Engineer: The target is a bacterial DUF7689 domain-containing protein, possibly just one domain of it.

Target sequence: MESLVEVFGGLDYEPCGNNGLESGFEKIALYERDGRFEHAALQTSTGRWRSKMGEGPVIEHPSPESLADGMYGNPTILMRRRRG

Starting minibinder: QLFPPSDYSFRAFVKKLLKQAKGSKQKRALGEKILFRLADASEAEEVWLVSDDDKTATLTTEKGEVTVSLEDFLYGVSNGLFPDPDSGKWRFFQ

The predicted pose of the binder on its target:
Amino acid sequence: MESLVEVFGGLDYEPCGNNGLESGFEKIALYERDGRFEHAALQTSTGRWRSKMGEGPVIEHPSPESLADGMYGNPTILMRRRRG
Amino acid sequence: QLFPPSDYSFRAFVKKLLKQAKGSKQKRALGEKILFRLADASEAEEVWLVSDDDKTATLTTEKGEVTVSLEDFLYGVSNGLFPDPDSGKWRFFQ
């Protein structure tokens, strides 16, 4: 997980503690299980989130917690960056 | 049930690229590749909508609308299946 945080840091993402919509920012949520990366979700312009379920369907869900404690583990890291 | 779609191929892809990225430019290139794959979700035309109470998932198409419980949806997806709005039957996504 730390290496992935550094990767997104290279794209001007910074950790954040708020999954709500913030004007001028875009956000991602990173899911881990047993300390390993499993999945990522993107925040949409409405504040809802989208997940690509591997080779399967795309879902739009109210929060990163919609998929918590499941097949991808938990959304333990939120990051944001200024929209270009 | 053939296999779970636990993002294993995406996870393996990211893990492999993390081993190759040695400096800030390689890490930026890796991040852009990850975001490009995630951007497909932001551009998708067919999207299952999870209700605000996290209880249901709904897909609406020209052919119809199907709603299933989020629990059933996630269980099916973990087994490589999702509901077909045309037939109401679960089908493999590949």

Analyst: All structures and outcomes here are computed predictions, not measurements.

Engineer: Take Leu35Arg/Ala39Gly/Phe93Asp. Binder Leu35 rests on target Phe8, Leu11 and Tyr13, Ala39 grazes target Leu42, and Phe93 covers target Glu55, Gly56 and Pro57. Does this variant retain less predicted affinity than the starting design?

Analyst: No, about the same, so the starting design stays the parent. Arg35 bonds to target Tyr13 and Glu26 but nears Arg81, while Asp93 faces target Glu55, like charge to like. New polar bonds may offset lost packing.

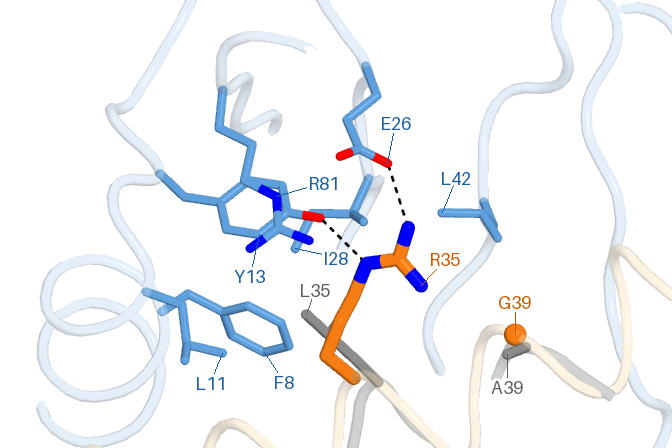
Leu35Arg/Ala39Gly near target Phe8, Tyr13 and Glu26, with old side chains gray, new ones orange and target residues blue. Here and below, any dashes link polar atoms that lie close in one sampled model; the description keeps to bonds found in a majority of the models.

Engineer: In the binder's second helix, Ser42 hydrogen-bonds through its backbone to target Arg50. Say whether Ser42Arg raises predicted binding.

Analyst: It does, and this becomes the parent. Arg42 keeps that bond and lies against target Leu42. The added packing may outweigh the nearby positive charge of target Arg83.

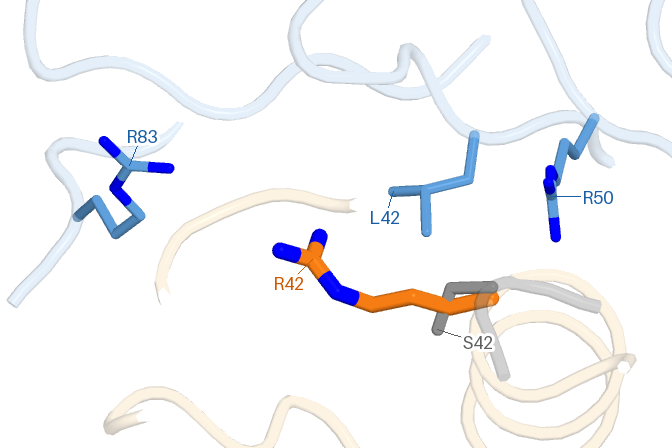
Ser42Arg beside target Leu42, Arg50 and Arg83.

Engineer: Binder Leu38 nestles among target Ile28, Ala40, Ala41 and Leu42. Could Leu38Tyr weaken the modelled interaction?

Analyst: Yes, severely. No reliable bound arrangement emerges. This nonpolar pocket probably lacks room for a large ring with a hydroxyl.

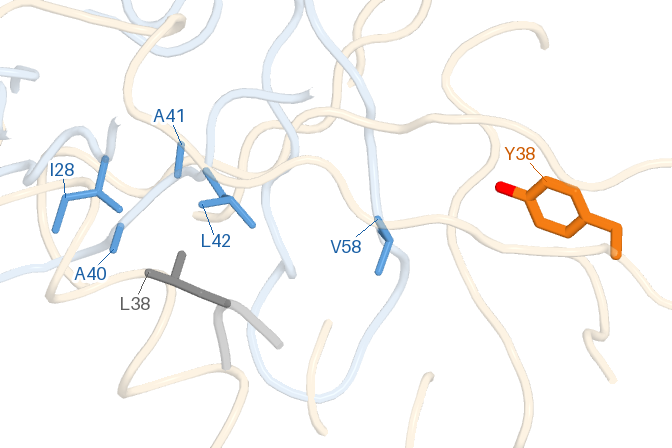
Leu38Tyr overlaid on the parent's pose, near target Ile28, Ala40 and Leu42.

Engineer: In the binder's first strand, Leu49 touches target Glu60, and Val50 pairs with that residue's backbone while contacting Ile59 through Pro62. With Leu49Met/Val50Ile, would the binder be expected to hold more firmly?

Analyst: No, about as firmly, so the parent stays. Both residues keep the same partners, as suits conservative hydrophobic swaps along a backbone pairing.

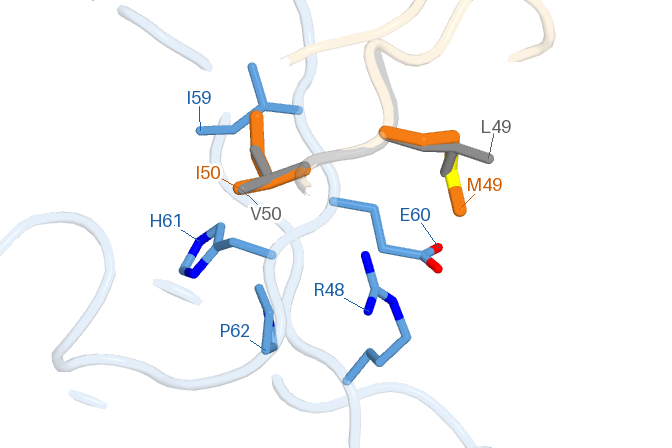
Leu49Met/Val50Ile along target Ile59, Glu60 and His61.

Engineer: Binder Leu35 now leans on target Phe8, Val50 also bonds through its backbone to target Arg48, and Ser51 brushes target Pro62. Is Leu35Met/Val50Lys/Ser51Gly predicted to bind better or worse?

Analyst: Far worse. Met35 keeps target Phe8, but Lys50 loses the Arg48 bond and Pro62 contact, and binder Asp54 leaves target Ser66. A charge at 50 and a flexible Gly51 may unsettle the strand's end, though neither is isolated.

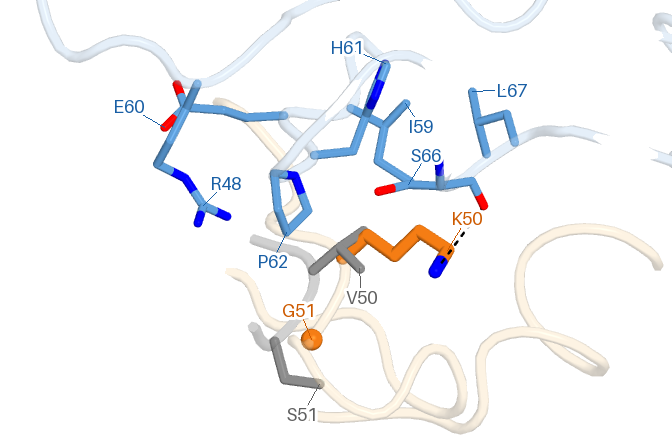
Val50Lys/Ser51Gly near target Arg48, Pro62 and Ser66.

Engineer: Binder Arg37 contacts target Lys52 and Gly54, while Phe82 and Phe93 both meet target Pro57. Does Arg37Thr/Phe82Ile/Phe93Leu retain less predicted affinity?

Analyst: No, about the same, and it isn't kept. Thr37 only skims target Lys52, Ile82 still reaches Pro57, and Leu93 touches just Gly56. These three large side chains seem replaceable here.

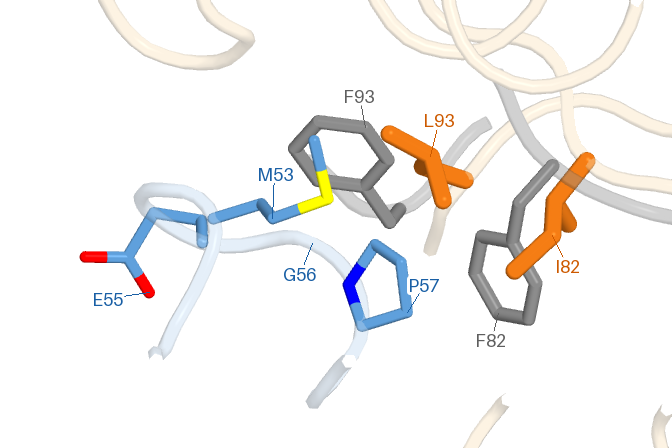
Phe82Ile/Phe93Leu by target Gly56 and Pro57.

Engineer: Binder Ile34 sits against target Leu4, Phe8 and Phe37, with Leu35 also on Phe8 and Ser51 near Pro62. Say whether Ile34Lys/Leu35Gly/Ser51Leu raises predicted binding.

Analyst: It doesn't; it lowers it sharply, leaving no dependable complex. Lysine would bring charge into a greasy patch, and glycine removes packing and destabilizes helices. Either could contribute, as could Leu51.

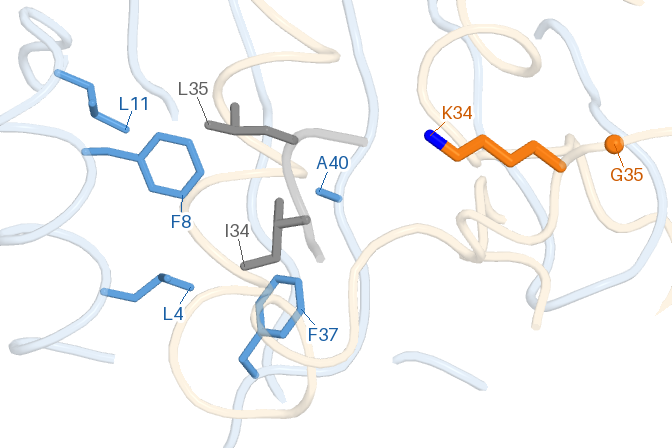
Ile34Lys/Leu35Gly overlaid on the parent's pose, near target Leu4, Phe8 and Phe37.

Engineer: Binder Tyr8 bonds to target Glu26 and touches Arg83, Ile34 occupies that greasy patch, and Asn79 has no stable partner. Could Tyr8Phe/Ile34Val/Asn79Leu weaken the modelled interaction?

Analyst: Unlikely; it should stay similar, so the parent stands. The binder's Phe8 and Leu79 make no lasting contact, while Val34 retains target Phe8. A smaller hydrophobe at 34 appears sufficient.

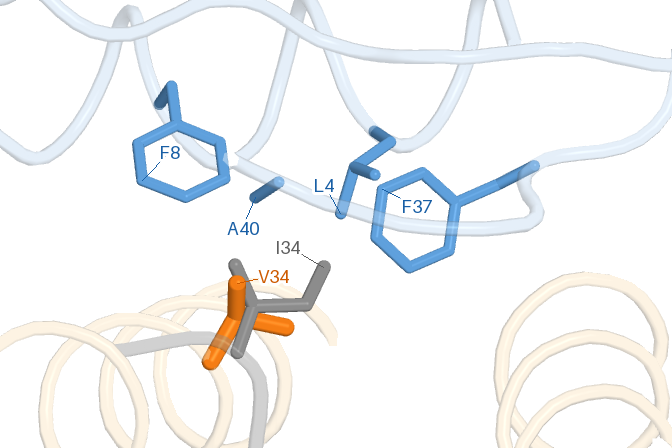
Ile34Val facing target Leu4, Phe8 and Phe37.

Engineer: Lys15, in the binder's first helix, has no consistent partner. Its Trp48 touches target Ile59 and pairs with the Val58 and Glu60 backbone. Would Lys15Arg/Trp48Phe give a firmer predicted hold?

Analyst: Yes, and both carry forward. Arg15 forms a salt bridge with target Glu38 and bonds to the Phe37 backbone, despite nearby Arg36. Phe48 keeps the pairing and adds target Pro57. Arginine's versatile hydrogen bonding or the smaller ring's fit could be responsible.

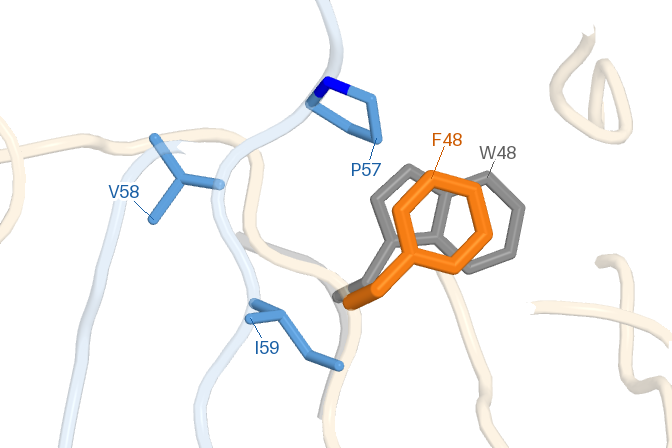
Trp48Phe against target Pro57, Val58 and Ile59.

Engineer: Binder Ala39 makes no regular contact in this parent. Is Ala39Arg expected to bind better or worse?

Analyst: Neither; about the same, and it isn't adopted. Arg39 pairs with target Glu26 but approaches Arg81, so attraction and repulsion may cancel.

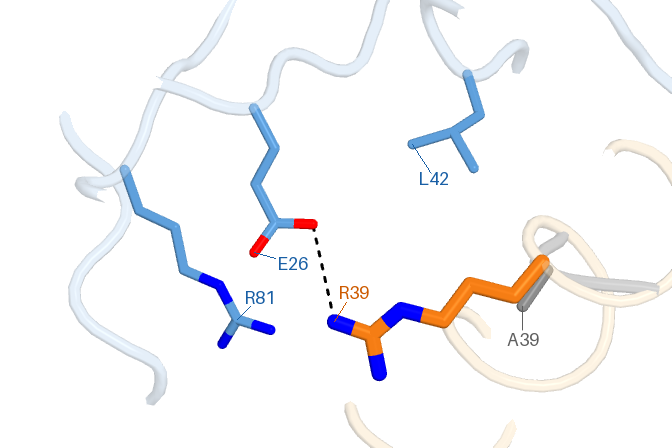
Ala39Arg near target Glu26 and Arg81.

Engineer: Binder Ala41 and Ala44 both touch target Val58 and bond through their backbones to Arg50, while Leu49 lies on target Glu60. Does Ala41Ile/Ala44Pro/Leu49Glu retain less predicted affinity?

Analyst: Yes, less. Ile41 and Pro44 pack against target Arg50, but both backbone bonds disappear. Glu49 gains a salt bridge to target Arg48 while sitting beside negative Glu60. Added bulk may displace the backbone, though the three effects can't be separated.

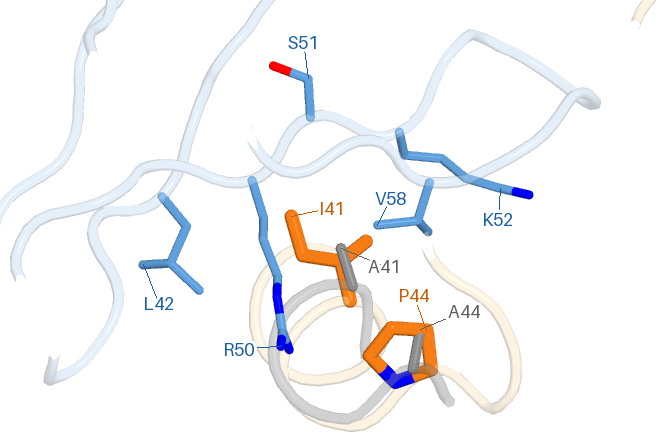
Ala41Ile/Ala44Pro beside target Arg50, Lys52 and Val58.

Engineer: Binder Arg37 now grazes target Gly54, and Arg42 contacts target Leu42 and Arg50. Leu70, in the binder's third helix, just reaches target Ile59 and Ser66. Say whether Arg37Tyr/Arg42Ala/Leu70Phe raises predicted binding.

Analyst: It does, making this the parent. Tyr37 touches only lightly, Ala42 keeps the backbone bond to target Arg50, and Phe70 settles onto target Ile59 and Ser66. Binder Leu2 and Pro4 also gain target Met71. Fuller packing may help, as may shedding positive charge near target Lys52 and Arg83. Arg42 is dispensable in this combination.

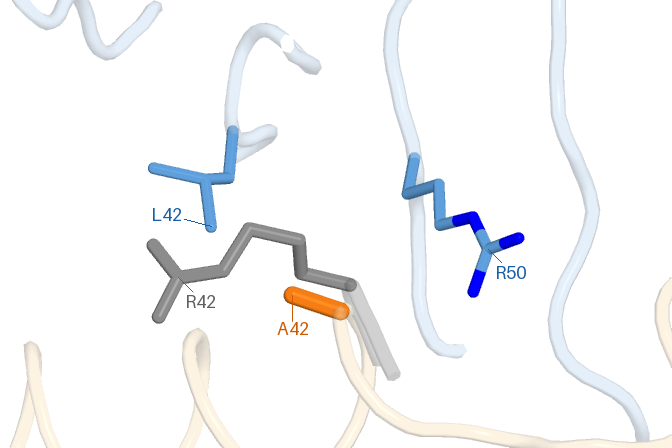
Arg42Ala beside target Leu42 and Arg50.

Engineer: Binder Ser24 has no firm contact, Leu49 rests on target Glu60, and Leu74 on target Met71. Could Ser24Pro/Leu49Val/Leu74Gln weaken the modelled interaction?

Analyst: Yes, it likely does. Pro24 stays unengaged, Val49 scarcely reaches target Glu60, and Gln74 still meets target Met71. Binder Pro5 and Ser6 lose target Met53 and Glu55. Thinner hydrophobic packing is a possible cause.

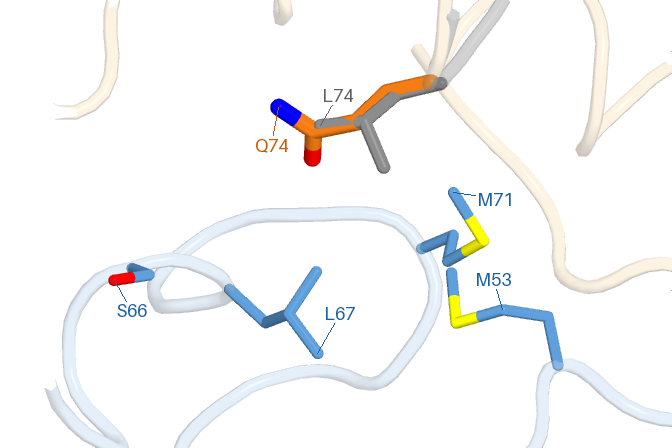
Leu74Gln among target Met53, Leu67 and Met71.

Engineer: With Leu74Gln alone, changing only that neighbor of target Met71, would the binder be expected to hold more firmly?

Analyst: No, less firmly. The Met71 contact survives, though binder Phe82 slips off target Pro57. This substitution suffices for a loss, probably because a polar amide suits the methionine poorly.

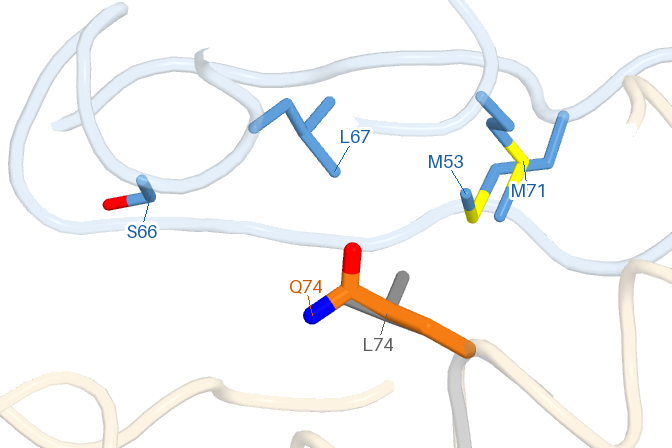
Leu74Gln on its own, facing target Met71.

Engineer: Pro5, in the binder's opening loop, sits on target Met53. Is Pro5Lys predicted to bind better or worse?

Analyst: Worse. Lys5 merely brushes target Glu55, and binder Leu2 and Pro4 leave target Met71. Proline's rigid ring plausibly both packs and holds the loop in place.

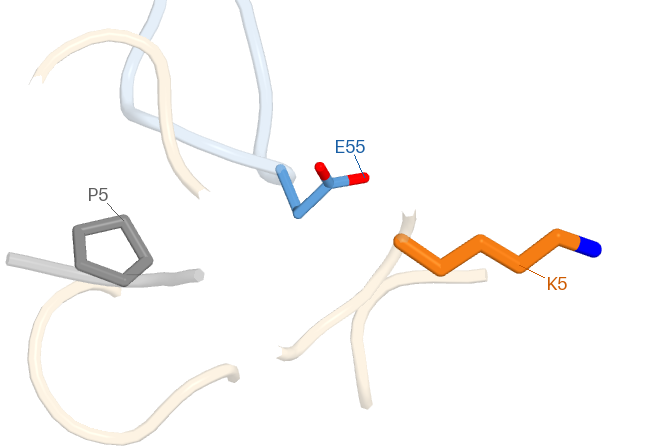
Pro5Lys near target Glu55, with the old binder overlaid on the new pose.

Engineer: Binder Ala42 bonds through its backbone to target Arg50, with Leu49 on target Glu60 and Leu74 on Met71. Does Ala42Ser/Leu49Glu/Leu74Asn retain less predicted affinity?

Analyst: Yes, it does. Ser42 loses the bond, Glu49 again sits between attractive target Arg48 and repulsive Glu60, and Asn74 touches target Met71. The result fits a dislike of polar residues at 74, but all three may contribute.

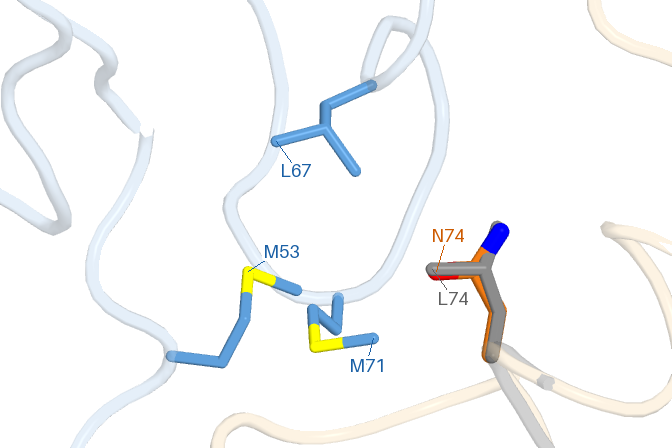
Leu74Asn near target Met53, Leu67 and Met71.

Engineer: Binder Phe48 covers target Pro57 and Ile59, Phe70 meets target Ile59 and Ser66, and Phe82 touches target Pro57. Say whether Phe48Trp/Phe70Leu/Phe82Val raises predicted binding.

Analyst: It doesn't; it lowers it. Trp48 loses target Pro57 and Leu70 loses target Ile59, though Val82 keeps its contact. That suggests phenylalanine fits 48 and 70 well, without establishing which matters.

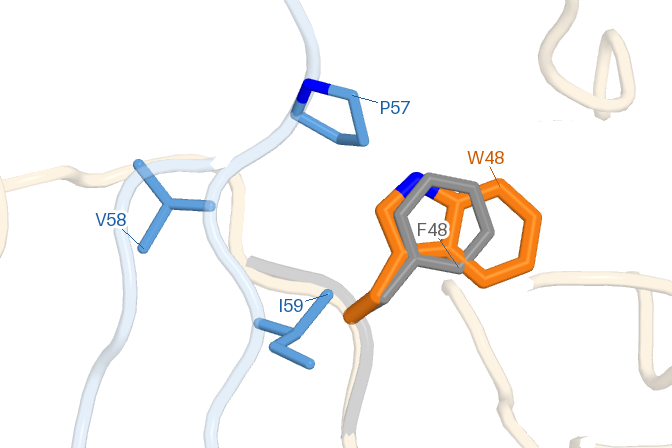
Phe48Trp over target Pro57, Val58 and Ile59.

Engineer: Ser78, in the binder's third helix, lightly touches target Met71. Could Ser78Ile weaken the modelled interaction?

Analyst: Yes, it likely does. Ile78 packs against that methionine, but binder Leu2 loses it, and Pro5 and Ser6 lose contacts with target Met53 and Glu55. The larger side chain may crowd out the opening loop.

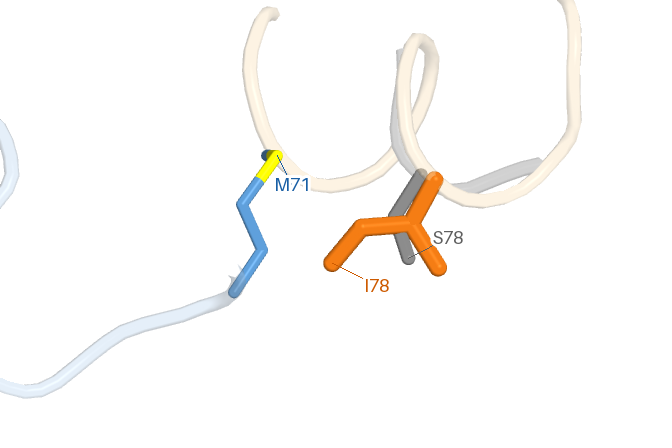
Ser78Ile next to target Met71.

Engineer: Binder Arg11 lies against target Phe37 and forms a salt bridge with Glu38. Would Arg11Lys give a firmer predicted hold?

Analyst: No, a looser one. Lys11 keeps the salt bridge but loses target Phe37, and binder Ser6 loses some contact with target Glu55. Arginine's flat guanidinium group probably supplies packing that charge alone can't replace.

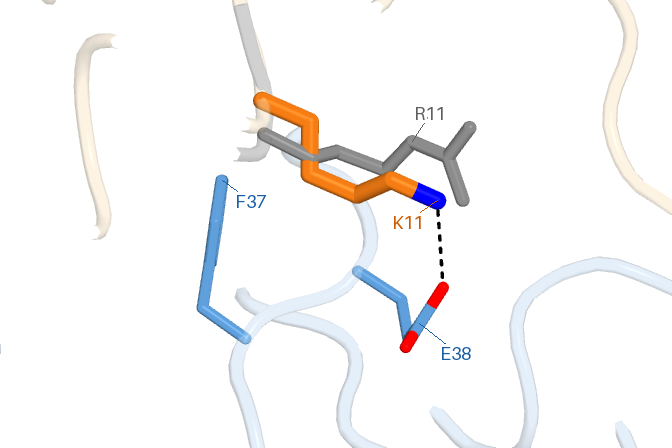
Arg11Lys beside target Phe37 and Glu38.

Engineer: Which design comes out best overall?

Analyst: The current parent, which differs from the start by Lys15Arg/Arg37Tyr/Ser42Ala/Trp48Phe/Leu70Phe. Its modelled interface is confident, and it is predicted to bind far better.

Final sequence: QLFPPSDYSFRAFVRKLLKQAKGSKQKRALGEKILFYLADAAEAEEVFLVSDDDKTATLTTEKGEVTVSFEDFLYGVSNGLFPDPDSGKWRFFQ

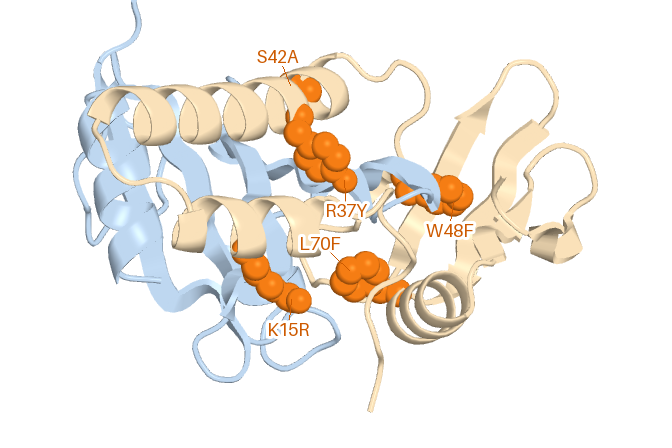
The whole final complex, with the target pale blue, the binder pale orange and side chains that differ from the start as orange spheres.

Engineer: What does this target want from a binder?

Analyst: The predictions favor a binder strand paired with the backbone of target Val58 and Glu60, with phenylalanine at binder position 48 and valine or isoleucine at 50. Phe70 adds packing on target Ile59. The second helix works with an aliphatic residue at 34 against target Phe8, leucine at 38, and alanines at 41 and, just beyond the helix, 44, whose backbones reach target Arg50. Arginines at binder 11 and 15 suit target Phe37 and Glu38, while binder Pro5 and Leu74 suit target Met53 and Met71. Support for positions 15, 34, 41, 44, 48, 50 and 70 comes only from combined substitutions.

The predictions disfavor tyrosine at binder 38, lysine at 5 or 11, polar amides at 74 and isoleucine at 78. Lysine at 34 or 50 is suspect too, since each appears in a large predicted loss. New salt bridges to target Glu26 bring no evident gain when they also put positive charge beside its Arg81.